The surface this binder covers is formed by a helix near the N-terminus of the target and a stretch of strand beside it. The helix offers mostly small side chains, alanines and threonines, while the strand mixes nonpolar residues with long polar ones and leaves some backbone available for hydrogen bonding. The target is a bacterial protein of the nuclear transport factor 2 family, and the binder is a nanobody (VHH). All the structures and outcomes described here are predictions from a model, and none comes from an experiment.

Target sequence: MQADEAAIVATLDTKYQAAVKANDAAGMAAILADDFILVTGRGKAFTKQDLLEQARTKATIYEKQDELEQKVRLYGNTAVVTALLWEKGVADGKPFDKKLWFSDTYVKTPAGWKYVFGQASLALPE

Starting nanobody sequence: QVQLQESGGGLVQPGGSLRLSCAASGTTLGNYTNGWYRQAPGKERELVASILVGGGAIYAESVEGRFTISRDNVKNTLYLQMNSLKPEDTAMYYCRDFIHDSWGQGTQVTVSS

Backbone model:
């Protein structure tokens, strides 16, 4: 197992959050697997197309979408990133400012690492 | 724009220690993954250690237990503490800021009796 694969995946996850923050649908699409699913802390599922549409329409405007802590675990061609995310901004006219833990699963393909599955927790208490 | 400057290399006997430093400007190291690579003559550049956002560290198997990566966010400086040095550690050492794909000029470490 190469230590640089873990650093590559950690960086890719940071790039993904930066693309989300910027509502950069093209940047998100380059990282997301075609069959990607995100499951939120309330159990709602979002596809790749759902997330790209949210970016294209600027459904959320971000001030913060920053990872405060990351860990990466490698299992052959699979990697799991866990991270503490600080997100702040406005969605549907309502401000938010919250921190939550998430896990992001990546799979190494011939085209490189792809983000295949995300699980977000509920927001941390104040 | 991003500039990384390594220092602290030198000649040391087997079993000795060195501490490498990488001073950064144009980036905030603590926001991203950073790492130390090394390249021996005739070999590919290899990752030695990386430090993630929040301070978690990952090491190459060949250096685990002997090397320690750390980051001082106030000084915006990345460090590599190298203990129990072996001749096989002889290489040019580079720091890297992964998000910007930025490298320093390198600092030579030579372990020889």
């Amino acid at each position: 197992m190469q230590a640089d694969e873990a650093a590559i995946v950690a960086t890719l996850d940071t790039k993904y959050q930066a693309a989300v923050k910027a509502n950069d649908a093209a940047g998100m699409a380059a990282i997301l697997a075609d069959d990607f699913i995100l499951v939120t802390g309330r159990g709602k599922a979002f596809t790749k197309q759902d997330l790209l549409e949210q970016a294209r329409t600027k459904a959320t405007i971000y001030e913060k979408q920053d990872e405060l802590e990351q860990k990466v675990r490698l299992y052959g061609n699979t990697a799991v990133v866990t991270a503490l995310l600080w997100e702040k901004g406005v969605a549907d006219g309502k401000p938010f400012d919250k921190k939550l833990w998430f896990s992001d699963t990546y799979v190494k393909t011939p085209a490189g690492w792809k983000y295949v599955f995300g699980q977000a927790s509920l927001a941390l208490p104040e | 724009q991003v500039q990384l400057q390594e220092s602290g290399g030198g000649l040391v006997q087997p079993g000795g220690s060195l501490r490498l430093s990488c001073a950064a400007s144009g980036t905030t190291l603590g926001n991203y993954t950073n790492g130390w690579y090394r390249q021996a003559p005739g070999k590919e550049r290899e990752l030695v250690a990386s430090i993630l956002v929040g301070g978690g560290a990952i090491y190459a198997e060949s250096v685990e237990g002997r090397f320690t990566i750390s980051r001082d966010n106030v000084k915006n400086t990345l460090y590599l503490q190298m203990n129990s040095l072996k001749p096989e550690d002889t290489a040019m050492y580079y720091c890297r800021d992964f998000i910007h794909d930025s490298w320093g000029q390198g600092t030579q470490v030579t372990v020889s009796s």

Residues are numbered sequentially along each chain, not by an antibody scheme. In the starting complex, the nanobody meets the target helix with all three of its binding loops. In CDR1, Y32 rests on target T14 and T33 on A7. In CDR3, F98 lies against target A7 and T11, and I99 against K15. I58 of CDR2 touches target A3, and the framework residue L47 covers A3 and D4. The target strand is met by L52 and V53 of CDR2.

Each design makes one substitution in the nanobody and is compared with the parent sequence, meaning the best sequence found up to that point.

The first design is L52E, at a CDR2 leucine that lies against Q70 and K71 of the target strand. The substitution is predicted to be strongly deleterious, and leucine stays. The model cannot place the variant reliably, so there are no new contacts to read. A glutamate near a target lysine may look attractive, but the cost of shielding its charge from water probably outweighs any attraction.

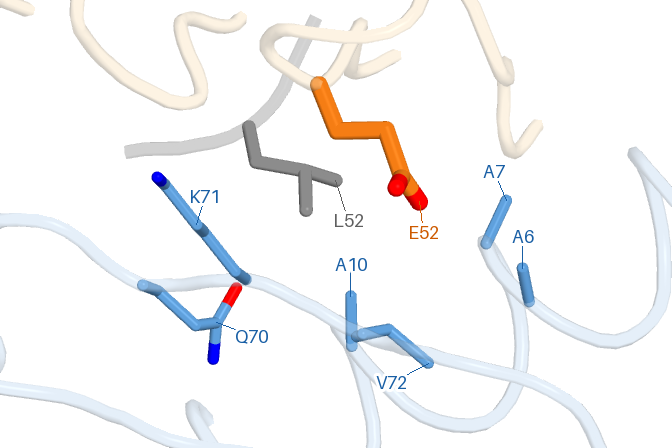
L52E is shown near target A10, Q70, K71 and V72, with the old side chain in gray, the new one in orange and target residues in blue. Throughout, dashed lines are the polar contacts of just the one model drawn; the text follows the consensus of the predictions, so the two can differ.

L52Q replaces the same leucine, next to target Q70 and K71, with an uncharged amide. This design comes out far behind in the prediction and is dropped. Again no dependable complex emerges. Since glutamine has no net charge, the negative charge of glutamate is unlikely to be the whole explanation, and the loss of nonpolar surface is a plausible common cause.

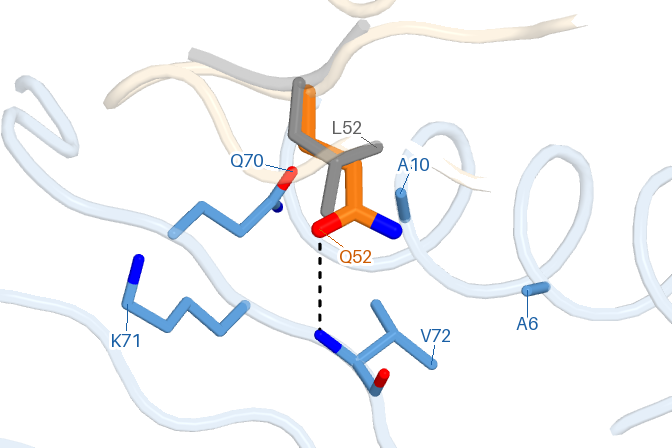
L52Q is shown with target A6, A10, Q70, K71 and V72.

L52I exchanges the leucine facing target Q70 and K71 for its isomer. The change is predicted to be very harmful, so the parent sequence stands. The position of the nanobody becomes uncertain. Isoleucine is as hydrophobic as leucine but branches closer to the backbone, which suggests that this site selects for shape as well as nonpolar character.

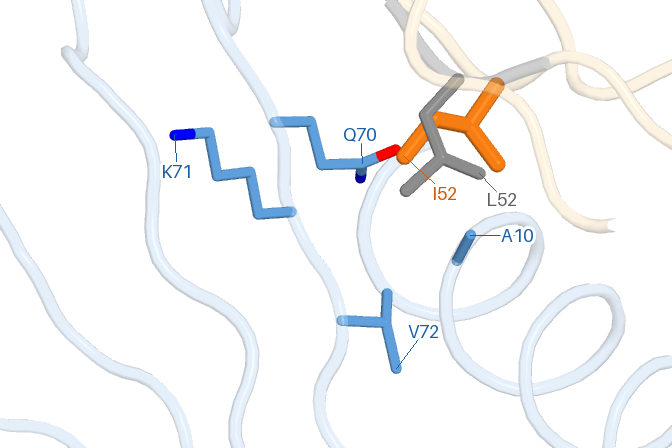
L52I appears beside target A10, Q70, K71 and V72.

L52M puts a flexible, unbranched side chain where leucine meets target Q70 and K71. It comes out behind in the prediction, though by less than the previous substitutions, and is not kept. Methionine touches target A10, K71 and V72 but gives up Q70, and elsewhere nanobody Y37 comes against target D4. It seems to be a partial mimic of leucine, and it shows that added contacts need not make a better design.

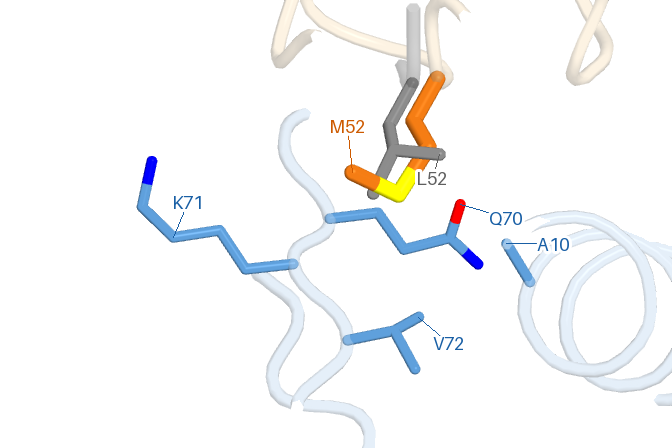
L52M is drawn among target A10, Q70, K71 and V72.

V53L enlarges the neighboring CDR2 residue, which sits against target L68 and Q70 and forms a backbone-to-backbone hydrogen bond with Q70. The substitution is predicted to be strongly deleterious, and valine is retained. The variant has no well-defined placement. A backbone hydrogen bond holds two chains at a nearly fixed distance, so a longer side chain may be unable to fit without breaking it.

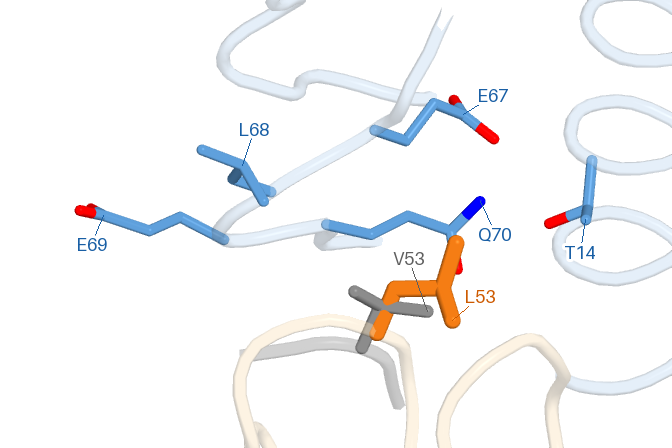
V53L is shown with target T14 and the strand from E67 to Q70.

G54R introduces arginine at a CDR2 glycine that only grazes target L68 and E69. The prediction puts this design far behind the parent sequence, and it is discarded. No trustworthy structure supports a salt bridge to E69. Glycine fits tight spaces and allows backbone angles that other residues resist, and either property could matter in this loop.

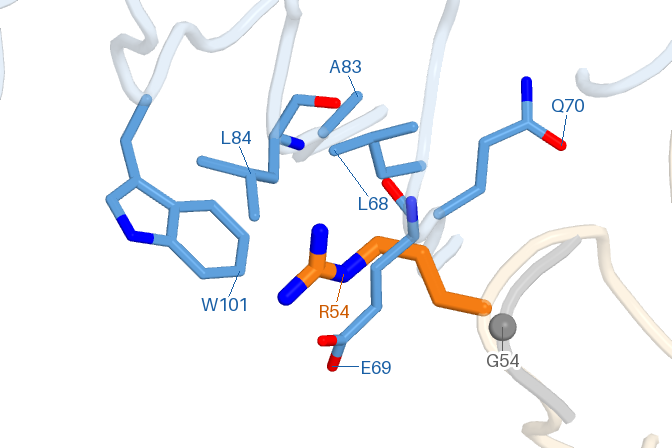
G54R is laid onto the pose of the parent sequence, near target L68, E69, Q70 and W101.

F98S trades the CDR3 ring that covers target A7 and T11 for a small polar side chain. The predicted effect is very harmful, and phenylalanine stays. The model no longer settles on a binding arrangement. The likely reason is that a broad ring can cover the methyl groups of alanine and threonine, whereas serine leaves this part of the helix exposed.

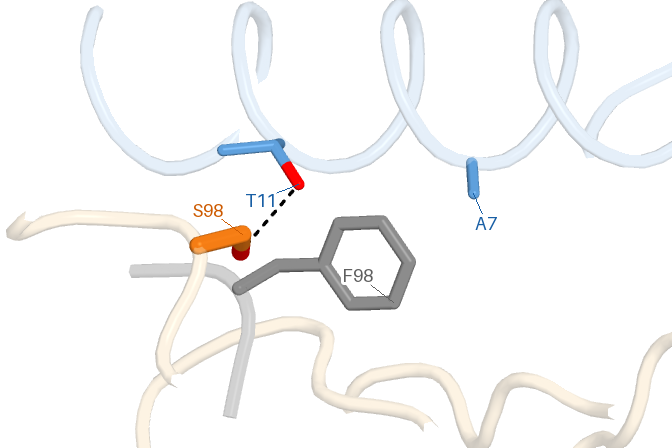
F98S is shown opposite target A7 and T11.

T33S removes a methyl group from the CDR1 threonine that touches target A7. This design falls far behind in the prediction and is set aside. Its contacts cannot be assigned with confidence. The methyl group may fill a small space against the alanine or help to hold the loop in shape. A substitution that looks conservative in a sequence can be drastic at an interface.

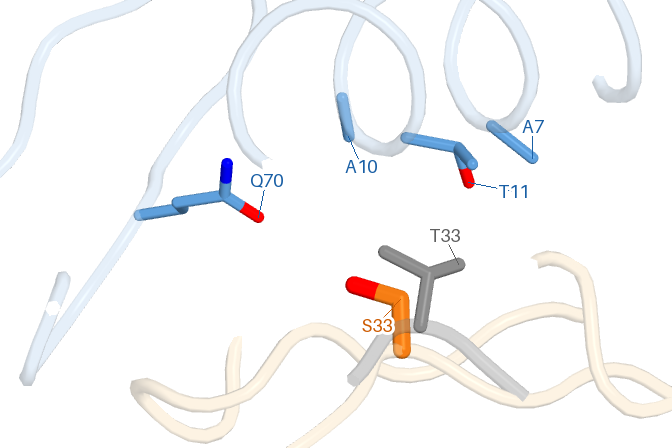
T33S is overlaid on the pose of the parent sequence, with target A7, A10, T11 and Q70.

G54K places lysine at the glycine that lightly brushes target L68 and E69. It is predicted to be strongly deleterious, so glycine remains. As with arginine, the modelled complex is unreliable. Both results fit a need for a small or flexible residue, although two long, positively charged replacements cannot separate the effect of size from that of charge.

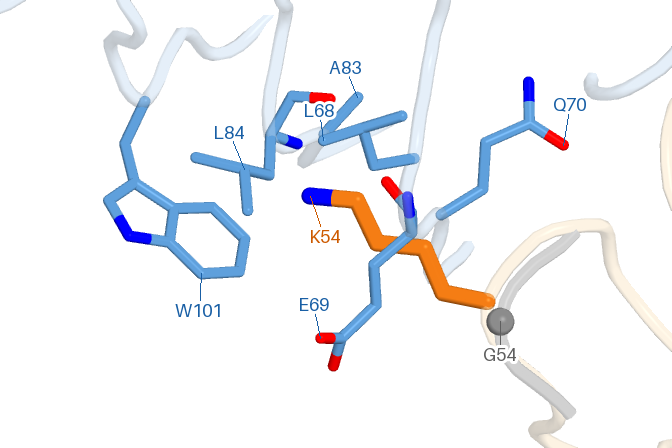
G54K is laid onto the pose of the parent sequence, beside target L68, E69, Q70 and W101.

N31K changes a CDR1 asparagine that has no consistent contact with the target. The substitution is predicted to be beneficial, and K31 becomes part of the parent sequence. The lysine makes only glancing contact with target T14, too little to explain the gain. An effect on loop conformation or on overall charge is possible, but the contacts do not establish either.

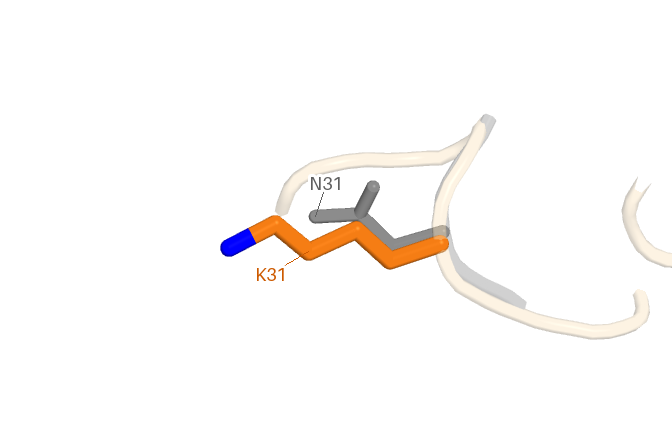
N31K is shown alone, with no target residue close enough to be drawn.

I58S puts serine in place of the CDR2 isoleucine that leans on target A3. The predicted effect is neutral, and the parent sequence keeps isoleucine. Serine makes no lasting contact with the target, and a hydrogen bond that nanobody Y37 makes to target D4 in the parent also disappears. These interactions at the start of the helix appear to contribute little.

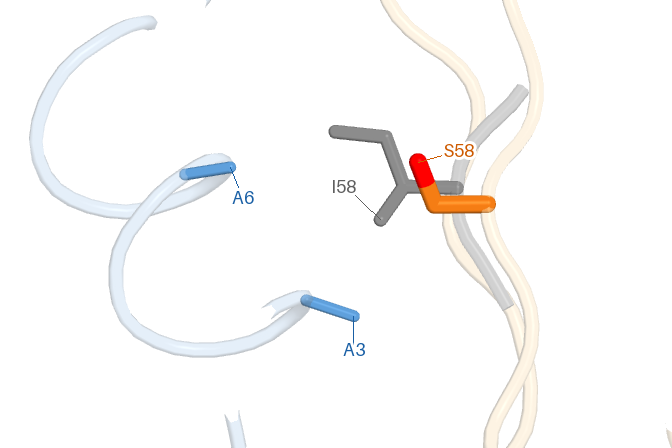
I58S is shown next to target A3 and A6.

R96S shortens an arginine at the base of CDR3 that does not steadily touch the target. The design comes out far behind in the prediction, and arginine is retained. The nanobody can no longer be positioned with confidence, a result that direct contacts do not explain. The arginine may support the shape of CDR3, or its charge may complement target D4 from a distance.

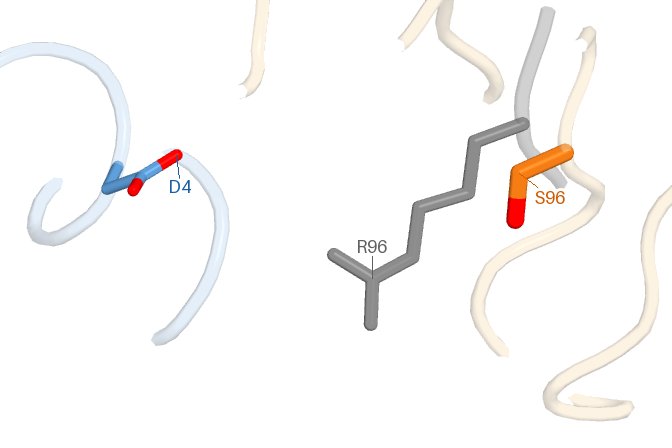
R96S is drawn with target D4.

G56S adds a small side chain to a CDR2 glycine that makes no regular contact with the target. This is predicted to be helpful, and S56 joins K31 in the parent sequence. The serine only skims target Q70 and K71, but nanobody L52 now also reaches A10 and V72. The benefit may therefore be indirect, with serine favoring a loop conformation that seats the leucine more fully between helix and strand.

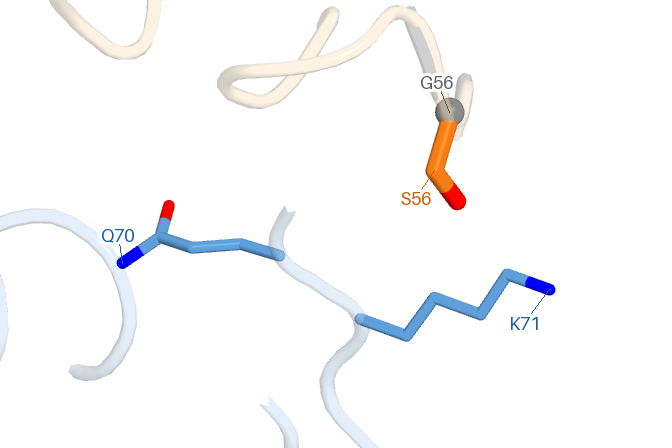
G56S appears alongside target Q70 and K71.

I99F introduces an aromatic ring at a CDR3 isoleucine that, in the current parent sequence, contacts target T11 and K15. The design comes out ahead in the prediction, and F99 is carried forward. Phenylalanine keeps K15, leaves T11 and picks up T14 and A18 farther along the helix. Its flat face probably suits the small side chains there and the hydrocarbon portion of the lysine.

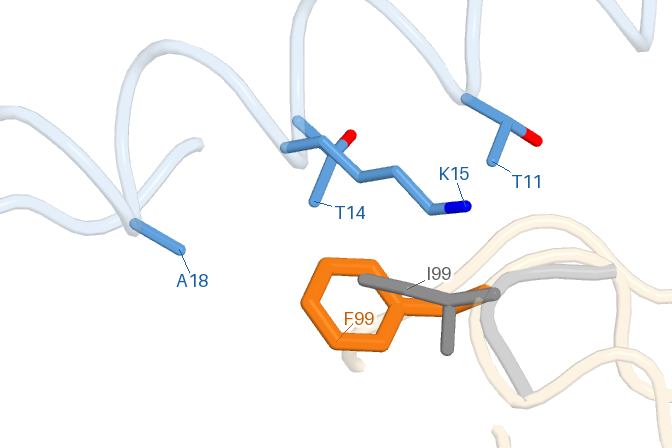
I99F is shown against target T11, T14, K15 and A18.

L52K substitutes lysine for the leucine that now rests against target A10, Q70, K71 and V72. The change is predicted to be very harmful and is not adopted. Lysine still touches A10 and Q70 but loses K71 and V72. Its charged tip is presumably a poor match for this partly nonpolar site and may also be repelled by target K71.

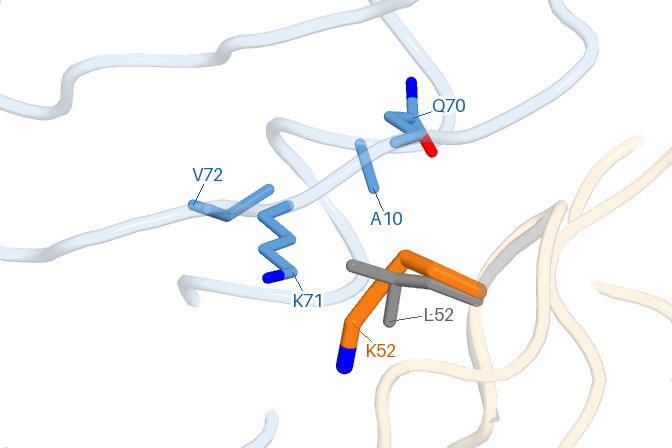
L52K is shown with target A10, Q70, K71 and V72.

L52G removes the side chain that spans target A10, Q70, K71 and V72. In the prediction this design lands far behind, leaving the parent sequence unchanged. Glycine keeps no persistent contact with the target. Because it brings neither charge nor bulk, the result suggests that filling this space is itself important, although extra loop flexibility could also contribute.

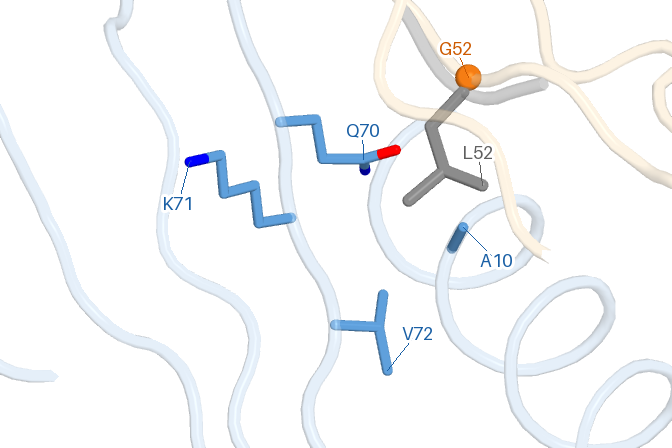
L52G is drawn beside target A10, Q70, K71 and V72.

The best design overall combines N31K, G56S and I99F. It comes out far ahead of the starting nanobody in the prediction, and its interface is modelled with confidence.

Final nanobody sequence: QVQLQESGGGLVQPGGSLRLSCAASGTTLGKYTNGWYRQAPGKERELVASILVGGSAIYAESVEGRFTISRDNVKNTLYLQMNSLKPEDTAMYYCRDFFHDSWGQGTQVTVSS

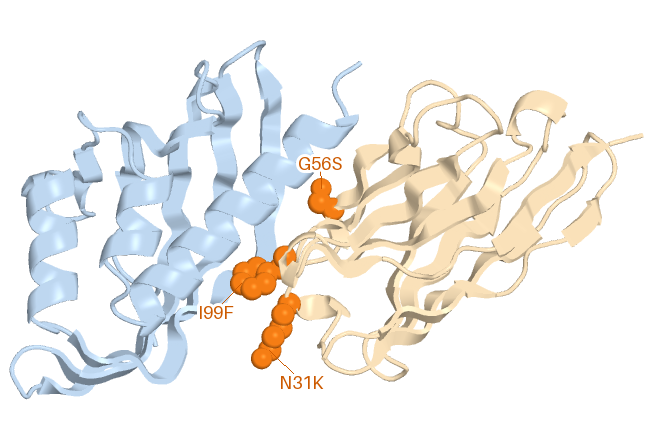
The whole final complex is shown with the target in pale blue, the nanobody in pale orange and the side chains from N31K, G56S and I99F as orange spheres.

Against this target, the predictions favor a binder that covers the small side chains of the helix with aromatic rings and fits closely along the strand. On the helix, nanobody F98 covers target A7 and T11, F99 covers T14, K15 and A18, and T33 meets A7, where threonine is much preferred to serine. Nanobody Y32 and L47 also contact the helix, but their importance is untested. On the strand, nanobody position 52 calls for leucine, which bridges target Q70, K71 and V72 to A10 of the helix. Position 53 favors the compact valine, which rests on target L68 while its backbone hydrogen bonds to Q70.

Around this core, the predictions favor lysine at nanobody position 31, glycine at 54, serine at 56 and arginine at 96, even though these residues touch the target little or not at all, and position 58 accepts either isoleucine or serine. The changes to avoid are polar, charged, differently shaped or absent side chains at 52, a longer side chain at 53, long positive residues at 54, and serine at 33, 96 or 98.